Review of a minibinder against the Oceanobacillus PTS fructose transporter subunit IIA

Target, PTS fructose transporter subunit IIA from Oceanobacillus: MSDKDLLKSAYISLHENLASKQAVFERIAEIAVNNHITGCKNEIINGLFQRENQSTTGFLDGFAIPHVISETVNHASVFILKNEEGIDWESLDGQETIFFIALLIPEKSQSHHLKLLSAIARLLMDEEIRQKLLQATDKEEISNLLTPAVCNR

Starting binder, 94 residues: DDDLRDLDDSKDEEELLRIFDRYLERLEQNPDYDVEDVVEILKEFIEDVSEELKGKGSPELLRKLYMLFYLVFADYAIKKGINFGIDFKAFLLQ

Folding the sequences together gives this model.
Amino acid sequence: MSDKDLLKSAYISLHENLASKQAVFERIAEIAVNNHITGCKNEIINGLFQRENQSTTGFLDGFAIPHVISETVNHASVFILKNEEGIDWESLDGQETIFFIALLIPEKSQSHHLKLLSAIARLLMDEEIRQKLLQATDKEEISNLLTPAVCNR
Amino acid sequence: DDDLRDLDDSKDEEELLRIFDRYLERLEQNPDYDVEDVVEILKEFIEDVSEELKGKGSPELLRKLYMLFYLVFADYAIKKGINFGIDFKAFLLQ
């Protein structure tokens, strides 16, 4: 039984038409519940808002890395939402966000979440990777591009 | 590998990430930092990055590094129970 798969095709959703930060968090929590990452949809939504309200998780050039550490999360998981339209994420570069890489982290795993967050953010520093993610049309391409950051914890 | 080595942001990026790791480690080693201490550490970080590049670093590389530091630093502050409220955007605009 492997806990190594942080990102699976079922956690990737392309062509979303979400209109708000609330809708994004609801969608992440919905996917997490449907895949048994959590049994507590509202706890995940509230936790994502609590983290986001302290400082933006908006990152470079239309990317954001919303995340939460929660006792209700069964194992560390990475979710991908690619939205058709930009959503204001209060990113420091002033750009709206279309590509969301969400991290759900169990409370017991919190001591290592900075490494995962840093690995994903460092991967996104590569412009070629960002462009390939934005242009990707299938889930396998996205999964392969993110493997260096999310594989094996 | 090419004759124009000054434009190889990948090598500069790797060196700057080592600086980033040093500053993240400093923040993690002292749980008692207040907001003013953290702002001063961010200033030191910017100075070390500027010195490492000797004024040659691309604005885009510097922007990426600051945003990386900001993103990870917020989680550090939350982990330490510090209410994160510094105006990091104003700091970056200087």

All structures and binding outcomes described here were computed by prediction, and none was measured.

The first design introduced K79V into the starting binder, and the predicted effect on binding was favorable. K79, on the binder's third helix, had made no lasting contact, whereas valine rested against target Q110 and H113. A compact nonpolar group probably suited this edge of the site better than a flexible, charged one. The swap was carried forward, and this design became the reference, meaning the best so far.

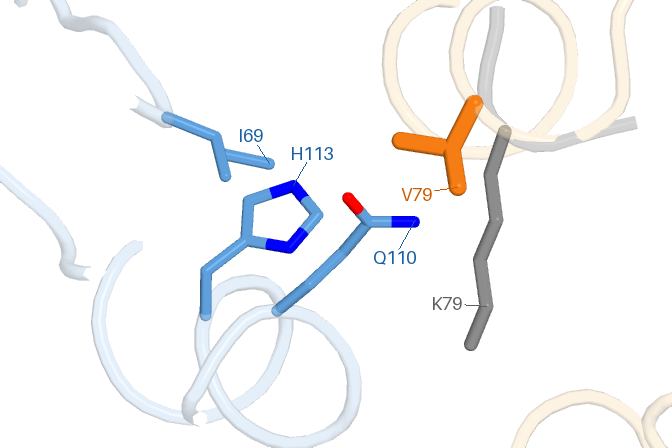
K79V beside target I69, Q110 and H113, with the old side chain in gray, the new one in orange and target residues in blue. Throughout, dashed lines are the polar contacts of just the one model drawn; the text counts only contacts that most of the models share.

L71A, in the third helix, left the design a weaker binder by prediction. The leucine had lain against target T57, F59 and L117, and alanine reached only F59. Binder Y70 gained a hydrogen bond to the backbone of target T56, but this apparently did not make up for removing a side chain that fitted the largely hydrophobic surface. L71 was retained.

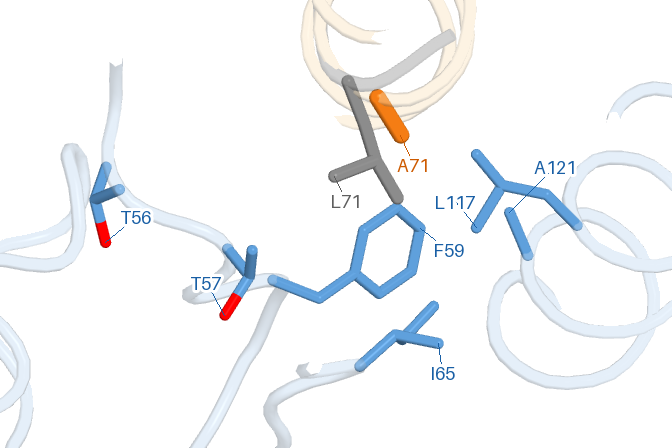
L71A with target T57, F59, I65 and L117.

The M67I/D75E/Y76V/I78R form, changed entirely within the third helix, was predicted to grip the target less tightly. Binder I67 kept target F59 and L60 but traded D93 for L92. E75 preserved the aspartate's polar contacts, and V76 still touched target L114. R78 occupied the isoleucine's place against target R51 and Q54, bringing a positive charge up to R51. Repulsion there was a plausible cost, but the result could not be assigned to any one swap. The reference stayed as it was.

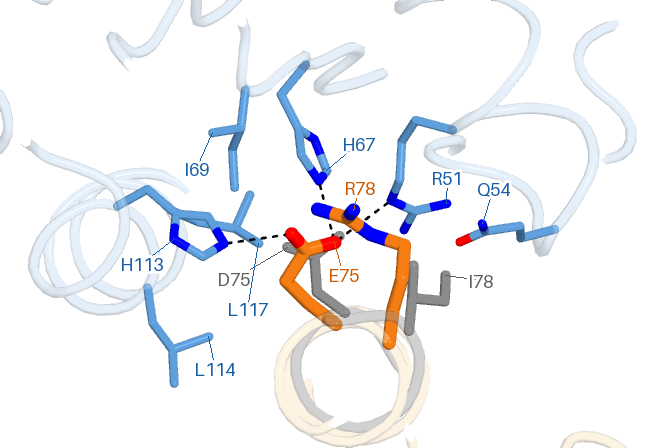
D75E and I78R with target R51, Q54, H67, H113 and L117.

D9R, in the first helix, came out worse than the reference in predicted binding. Neither residue held a contact with the target. Elsewhere, binder E13 left target M125, and binder R63 lost its salt bridges to target D61 and D93. Any effect was presumably indirect, since contacts at position 9 did not explain it. The swap was dropped.

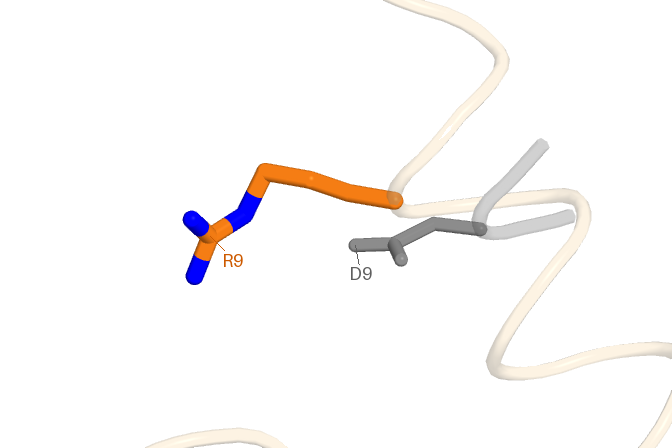
D9R, with no target residue near enough to be drawn.

D75E, on its own, was predicted to favor binding. Like the aspartate, the glutamate formed a salt bridge with target R51, hydrogen bonded to target H67 and H113, and lay against H67, L114 and L117. It also packed against H113, while binder V72 picked up target L114. The extra methylene seemed to fill the site more closely while keeping an acid among the arginine and histidines. This suggested that the earlier combined design had suffered from its other swaps. The reference became K79V/D75E.

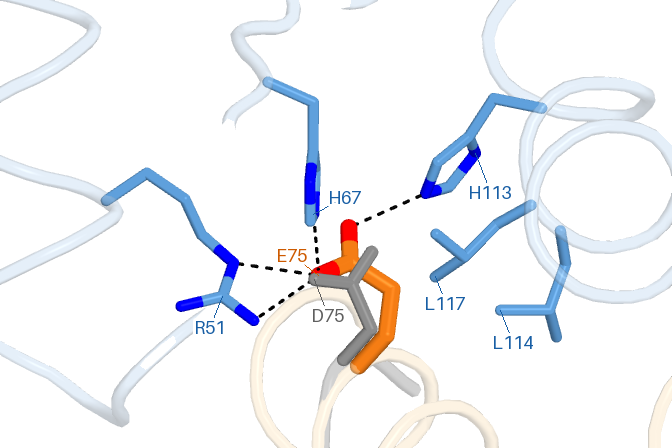
D75E among target R51, H67, H113, L114 and L117.

L71A was evaluated again, now alongside E75, and the computed call was unfavorable. In this reference the leucine touched target F59 and L117, and alanine again kept only F59. As before, binder M67 lost target D93. The repeat supported the inference that a methyl group was too little for this site, and the reference was unchanged.

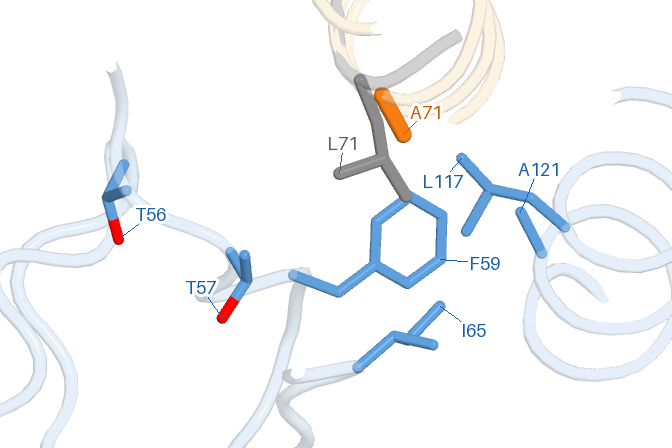
L71A with target T57, F59, L117 and A121.

L71V made for a far weaker binder in the prediction. Valine still touched both target F59 and L117, so its contact partners did not account for so large a drop, although binder E28 lost target L114 and binder M67 lost target D93. Valine is shorter than leucine, branches next to the backbone and is less at home in a helix. Together with the alanine results, this suggested a need for leucine's particular length and shape. L71 stayed.

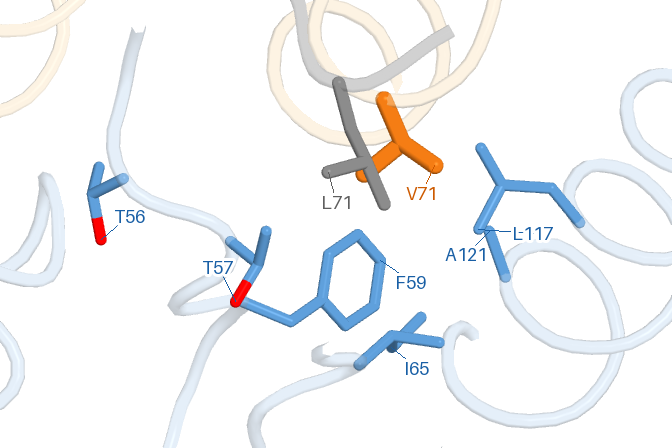
L71V with target F59, I65, L117 and A121.

The E13L/E28L/N30D/L65T form was expected to hold the target more tightly. In the first helix, L13 reached target M125, which E13 had not reliably touched in the reference, and L28 took over the glutamate's contacts with target L114 and K115. Position 30, in a loop, stayed clear of the target. In the third helix, T65 only grazed target M125, where the leucine had packed against it.

Nearby, binder K64 gained a salt bridge to target D61 and moved close to target R130, while binder R63 lost its bridges to D61 and D93. Binder L24 shifted from target L114 to S118. Leucines facing M125 and L114 made chemical sense, but no swap could be credited individually. All four entered the reference.

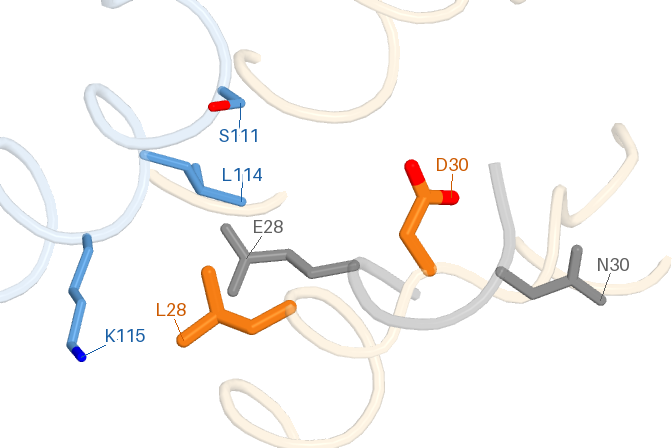
E28L and N30D with target S111, L114 and K115.

Y76V, in the third helix, fell below the new reference in predicted binding. Both side chains touched target L114, and the only contact lost was between binder L24 and target S118. The broad tyrosine ring may have covered L114 better or supported the neighboring helix, though the contacts did not settle this. Y76 was kept.

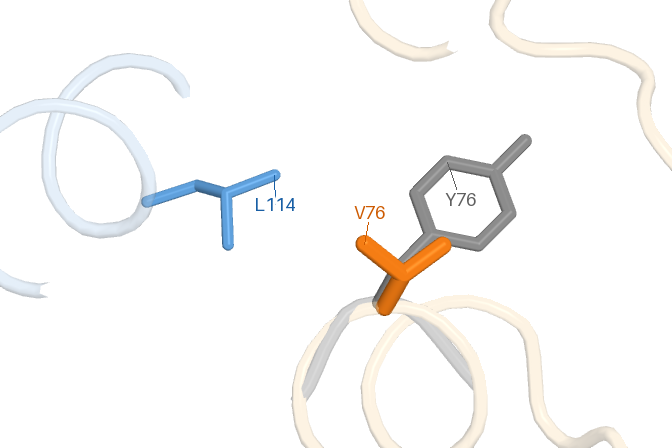
Y76V next to target L114.

K64Y, also in the third helix, was predicted to disfavor binding strongly. Tyrosine kept the lysine's packing against target L60 and M125 but could not form its salt bridge to target D61, and binder F20 lost target R122. Removing a positive charge from the vicinity of target R130 evidently did not compensate. Lysine probably suited the site because its chain lay along nonpolar residues while its tip paired with the acid. The swap was rejected.

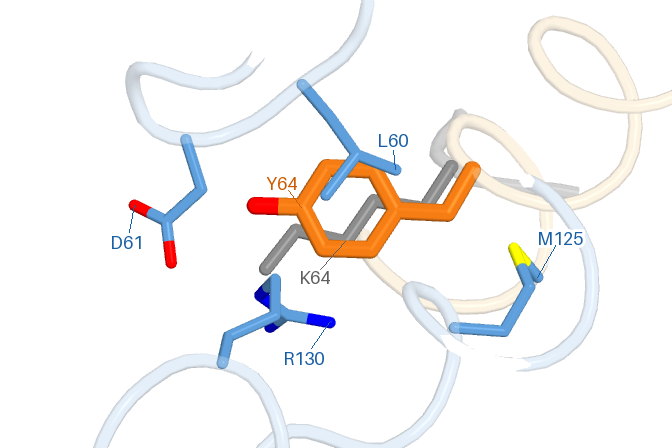
K64Y with target L60, D61, M125 and R130.

D9R was evaluated on this newer reference, and the predicted effect was neutral. Again, neither residue engaged the target consistently. The earlier penalty did not recur, so it may have depended on the surrounding sequence, and neither attempt supported an arginine here. D9 remained.

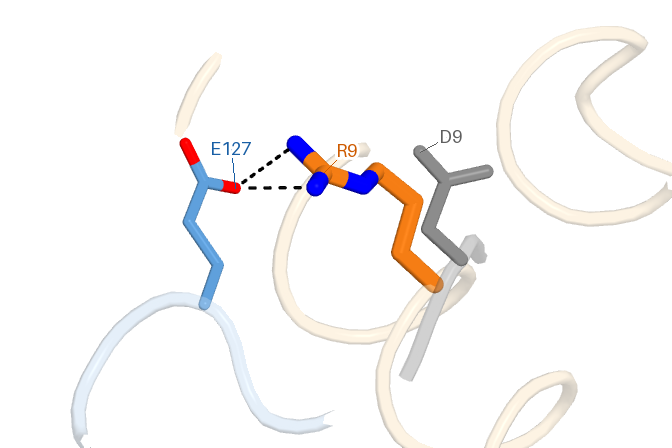
D9R with target E127.

A74I, in the third helix, left an about equally good binder by prediction. Alanine had only brushed target S55, and isoleucine packed against it, but binder L71 lost target T57. The changes may have offset each other, or a small polar serine may have offered little to a larger hydrophobic group. The swap was not adopted.

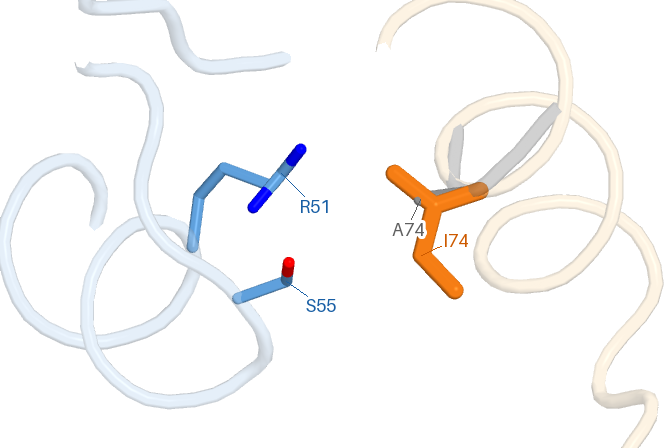
A74I with target R51 and S55.

The T65Y form had a looser predicted grip on the target. Despite its size, tyrosine made no more than the threonine's glancing contact with target M125. In the first helix, binder L24 lost target S118 and binder L28 lost target L114. The ring may have disturbed how the binder's helices sat together without adding useful interface. T65 was retained.

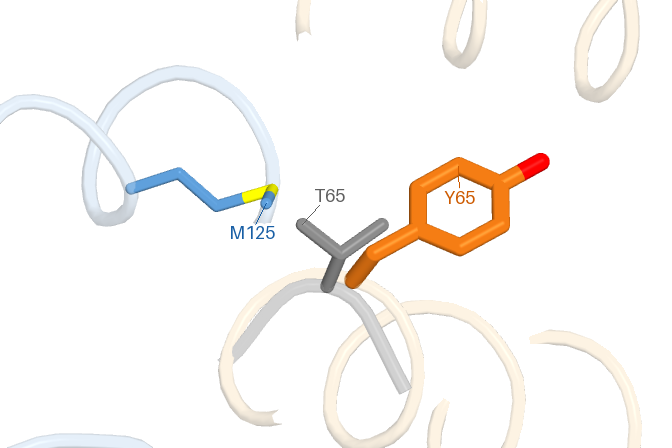
T65Y near target M125.

A90E, in the binder's fourth helix, was about level with the reference in computed binding. Neither alanine nor glutamate maintained a target contact, so the added charge apparently had nothing to act on. The reference did not change.

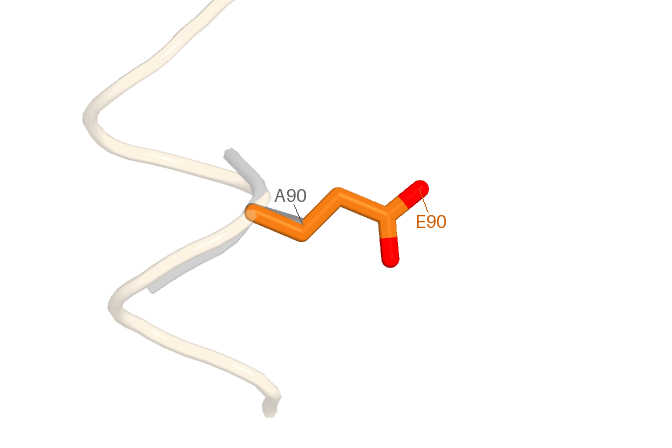
A90E, with no target residue within drawing range.

T65A was predicted to work against binding. Alanine also just skimmed target M125, while binder L71 lost target T57 and binder L93 lost target L92. Both a larger and a smaller residue had now fared worse than threonine without changing the direct contact. Position 65 therefore seemed to act through the seating of other residues, although the mechanism remained unclear. Threonine stayed.

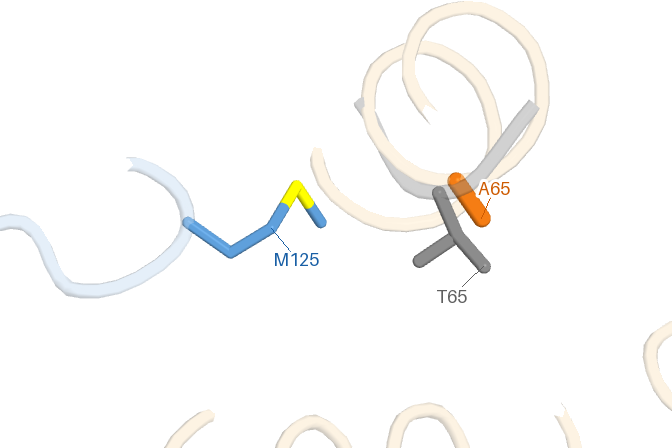
T65A near target M125.

S10R, in the first helix, was assessed and received a neutral prediction. Serine had made no regular contact, whereas arginine formed a salt bridge with target E128. An ion pair at the rim of an interface competes with water and restrains a flexible side chain, which could explain why it brought no clear benefit. It was not carried forward.

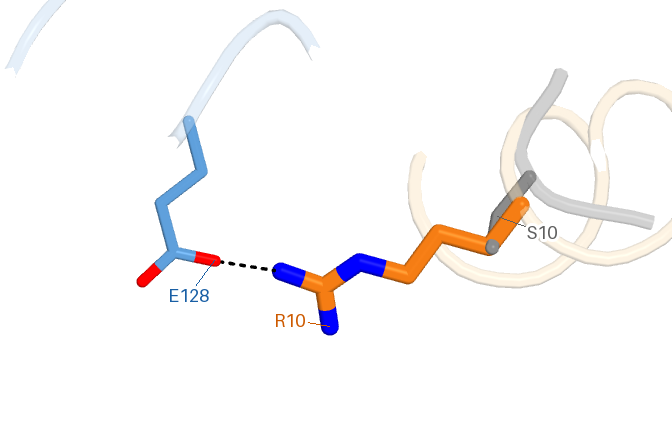
S10R with target E128.

D21Q/M67Y/Y70M/E75H left the design a far weaker binder by prediction. The complex could not be modelled with confidence, so no new contacts could be assigned. In the reference, binder D21 had formed a salt bridge with target R122, binder M67 had touched target L60, L92 and D93, and binder Y70 had hydrogen bonded to target S55 while resting on L92. Binder E75 had engaged target R51, H67 and H113. Removing both acids from their arginine partners was a likely contributor, but the swaps could not be separated. None was kept.

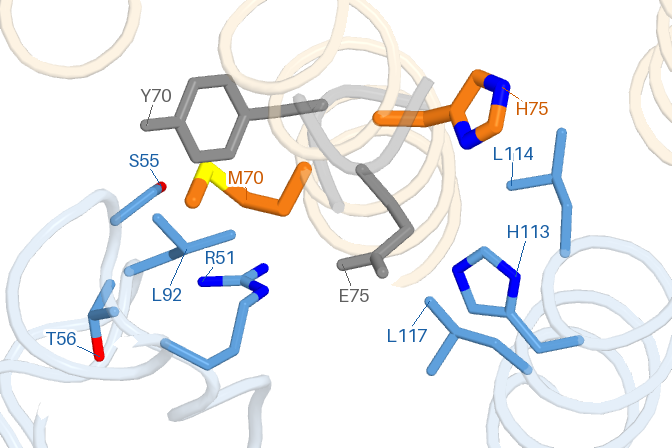
E75H and Y70M laid onto the earlier design's pose, with target R51, S55, L92 and H113.

The L17V/D21E/I78Y/V79F form was predicted to grip far less tightly, and the binder shifted on the target. In the first helix, V17 kept target R122 but lost M125, while E21 kept the R122 salt bridge and added a hydrogen bond to target S118. In the third helix, Y78 kept target R51, gave up Q54 and reached H67, V68 and I69, hydrogen bonding to the I69 backbone. F79 lay against target I69, Q110 and L114, where valine had only skirted Q110 and H113.

Meanwhile, binder F20, L24 and L28 lost target R122, S118 and L114, respectively. The aromatic rings may have won their contacts by displacing the first helix, though no single swap was shown to be responsible. The reference stood.

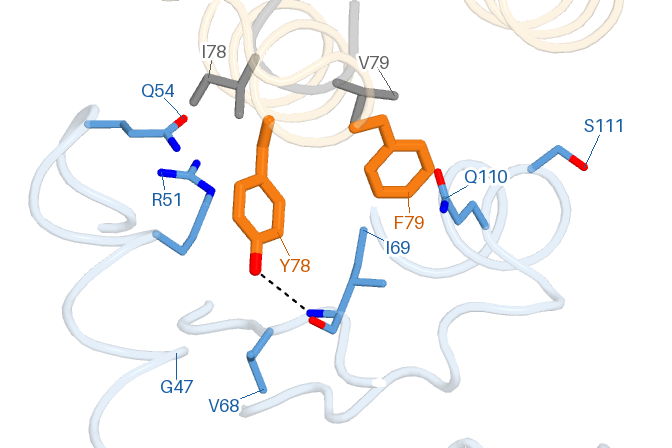
I78Y and V79F with target R51, Q54, V68, I69 and Q110.

The best design overall was E13L/E28L/N30D/L65T/D75E/K79V. Its predicted binding was far better than that of the starting binder, and its interface was modelled with confidence.

Final binder: DDDLRDLDDSKDLEELLRIFDRYLERLLQDPDYDVEDVVEILKEFIEDVSEELKGKGSPELLRKTYMLFYLVFAEYAIVKGINFGIDFKAFLLQ

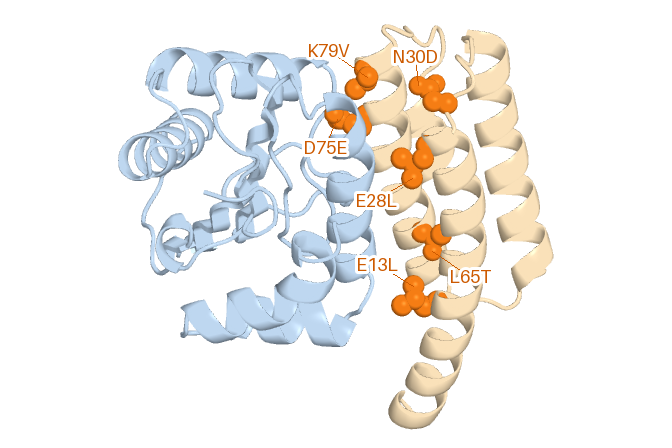
The whole final complex, with the target in pale blue, the binder in pale orange and side chains that differ from the start as orange spheres.

For this target, the predictions favored a closely fitted nonpolar face with a few well-placed charges. The binder's third helix carried the center: leucine at 71 against target T57 and F59, glutamate at 75 among target R51, H67 and H113, lysine at 64 beside target D61, and tyrosine at 76 on target L114. Threonine was preferred at 65 and valine over lysine at 79. Binder M67, L68, Y70, V72 and I78 completed that face, although none was varied alone.

The favored design also laid first-helix L13, L17, F20, L24 and L28 along the target surface from M125 to L114, with binder D21 paired to target R122. Fourth-helix K89 and L93 rested against target L92.

The predictions argued against alanine or valine at binder position 71, valine at 76, tyrosine at 64, and tyrosine or alanine at 65. On the weaker evidence of combined swaps, they also discouraged removing the acids at 21 and 75, placing a positive charge next to target R51, and crowding 78 and 79 with aromatic rings. New charges at 9, 10 and 90 and extra bulk at 74 brought no predicted gain.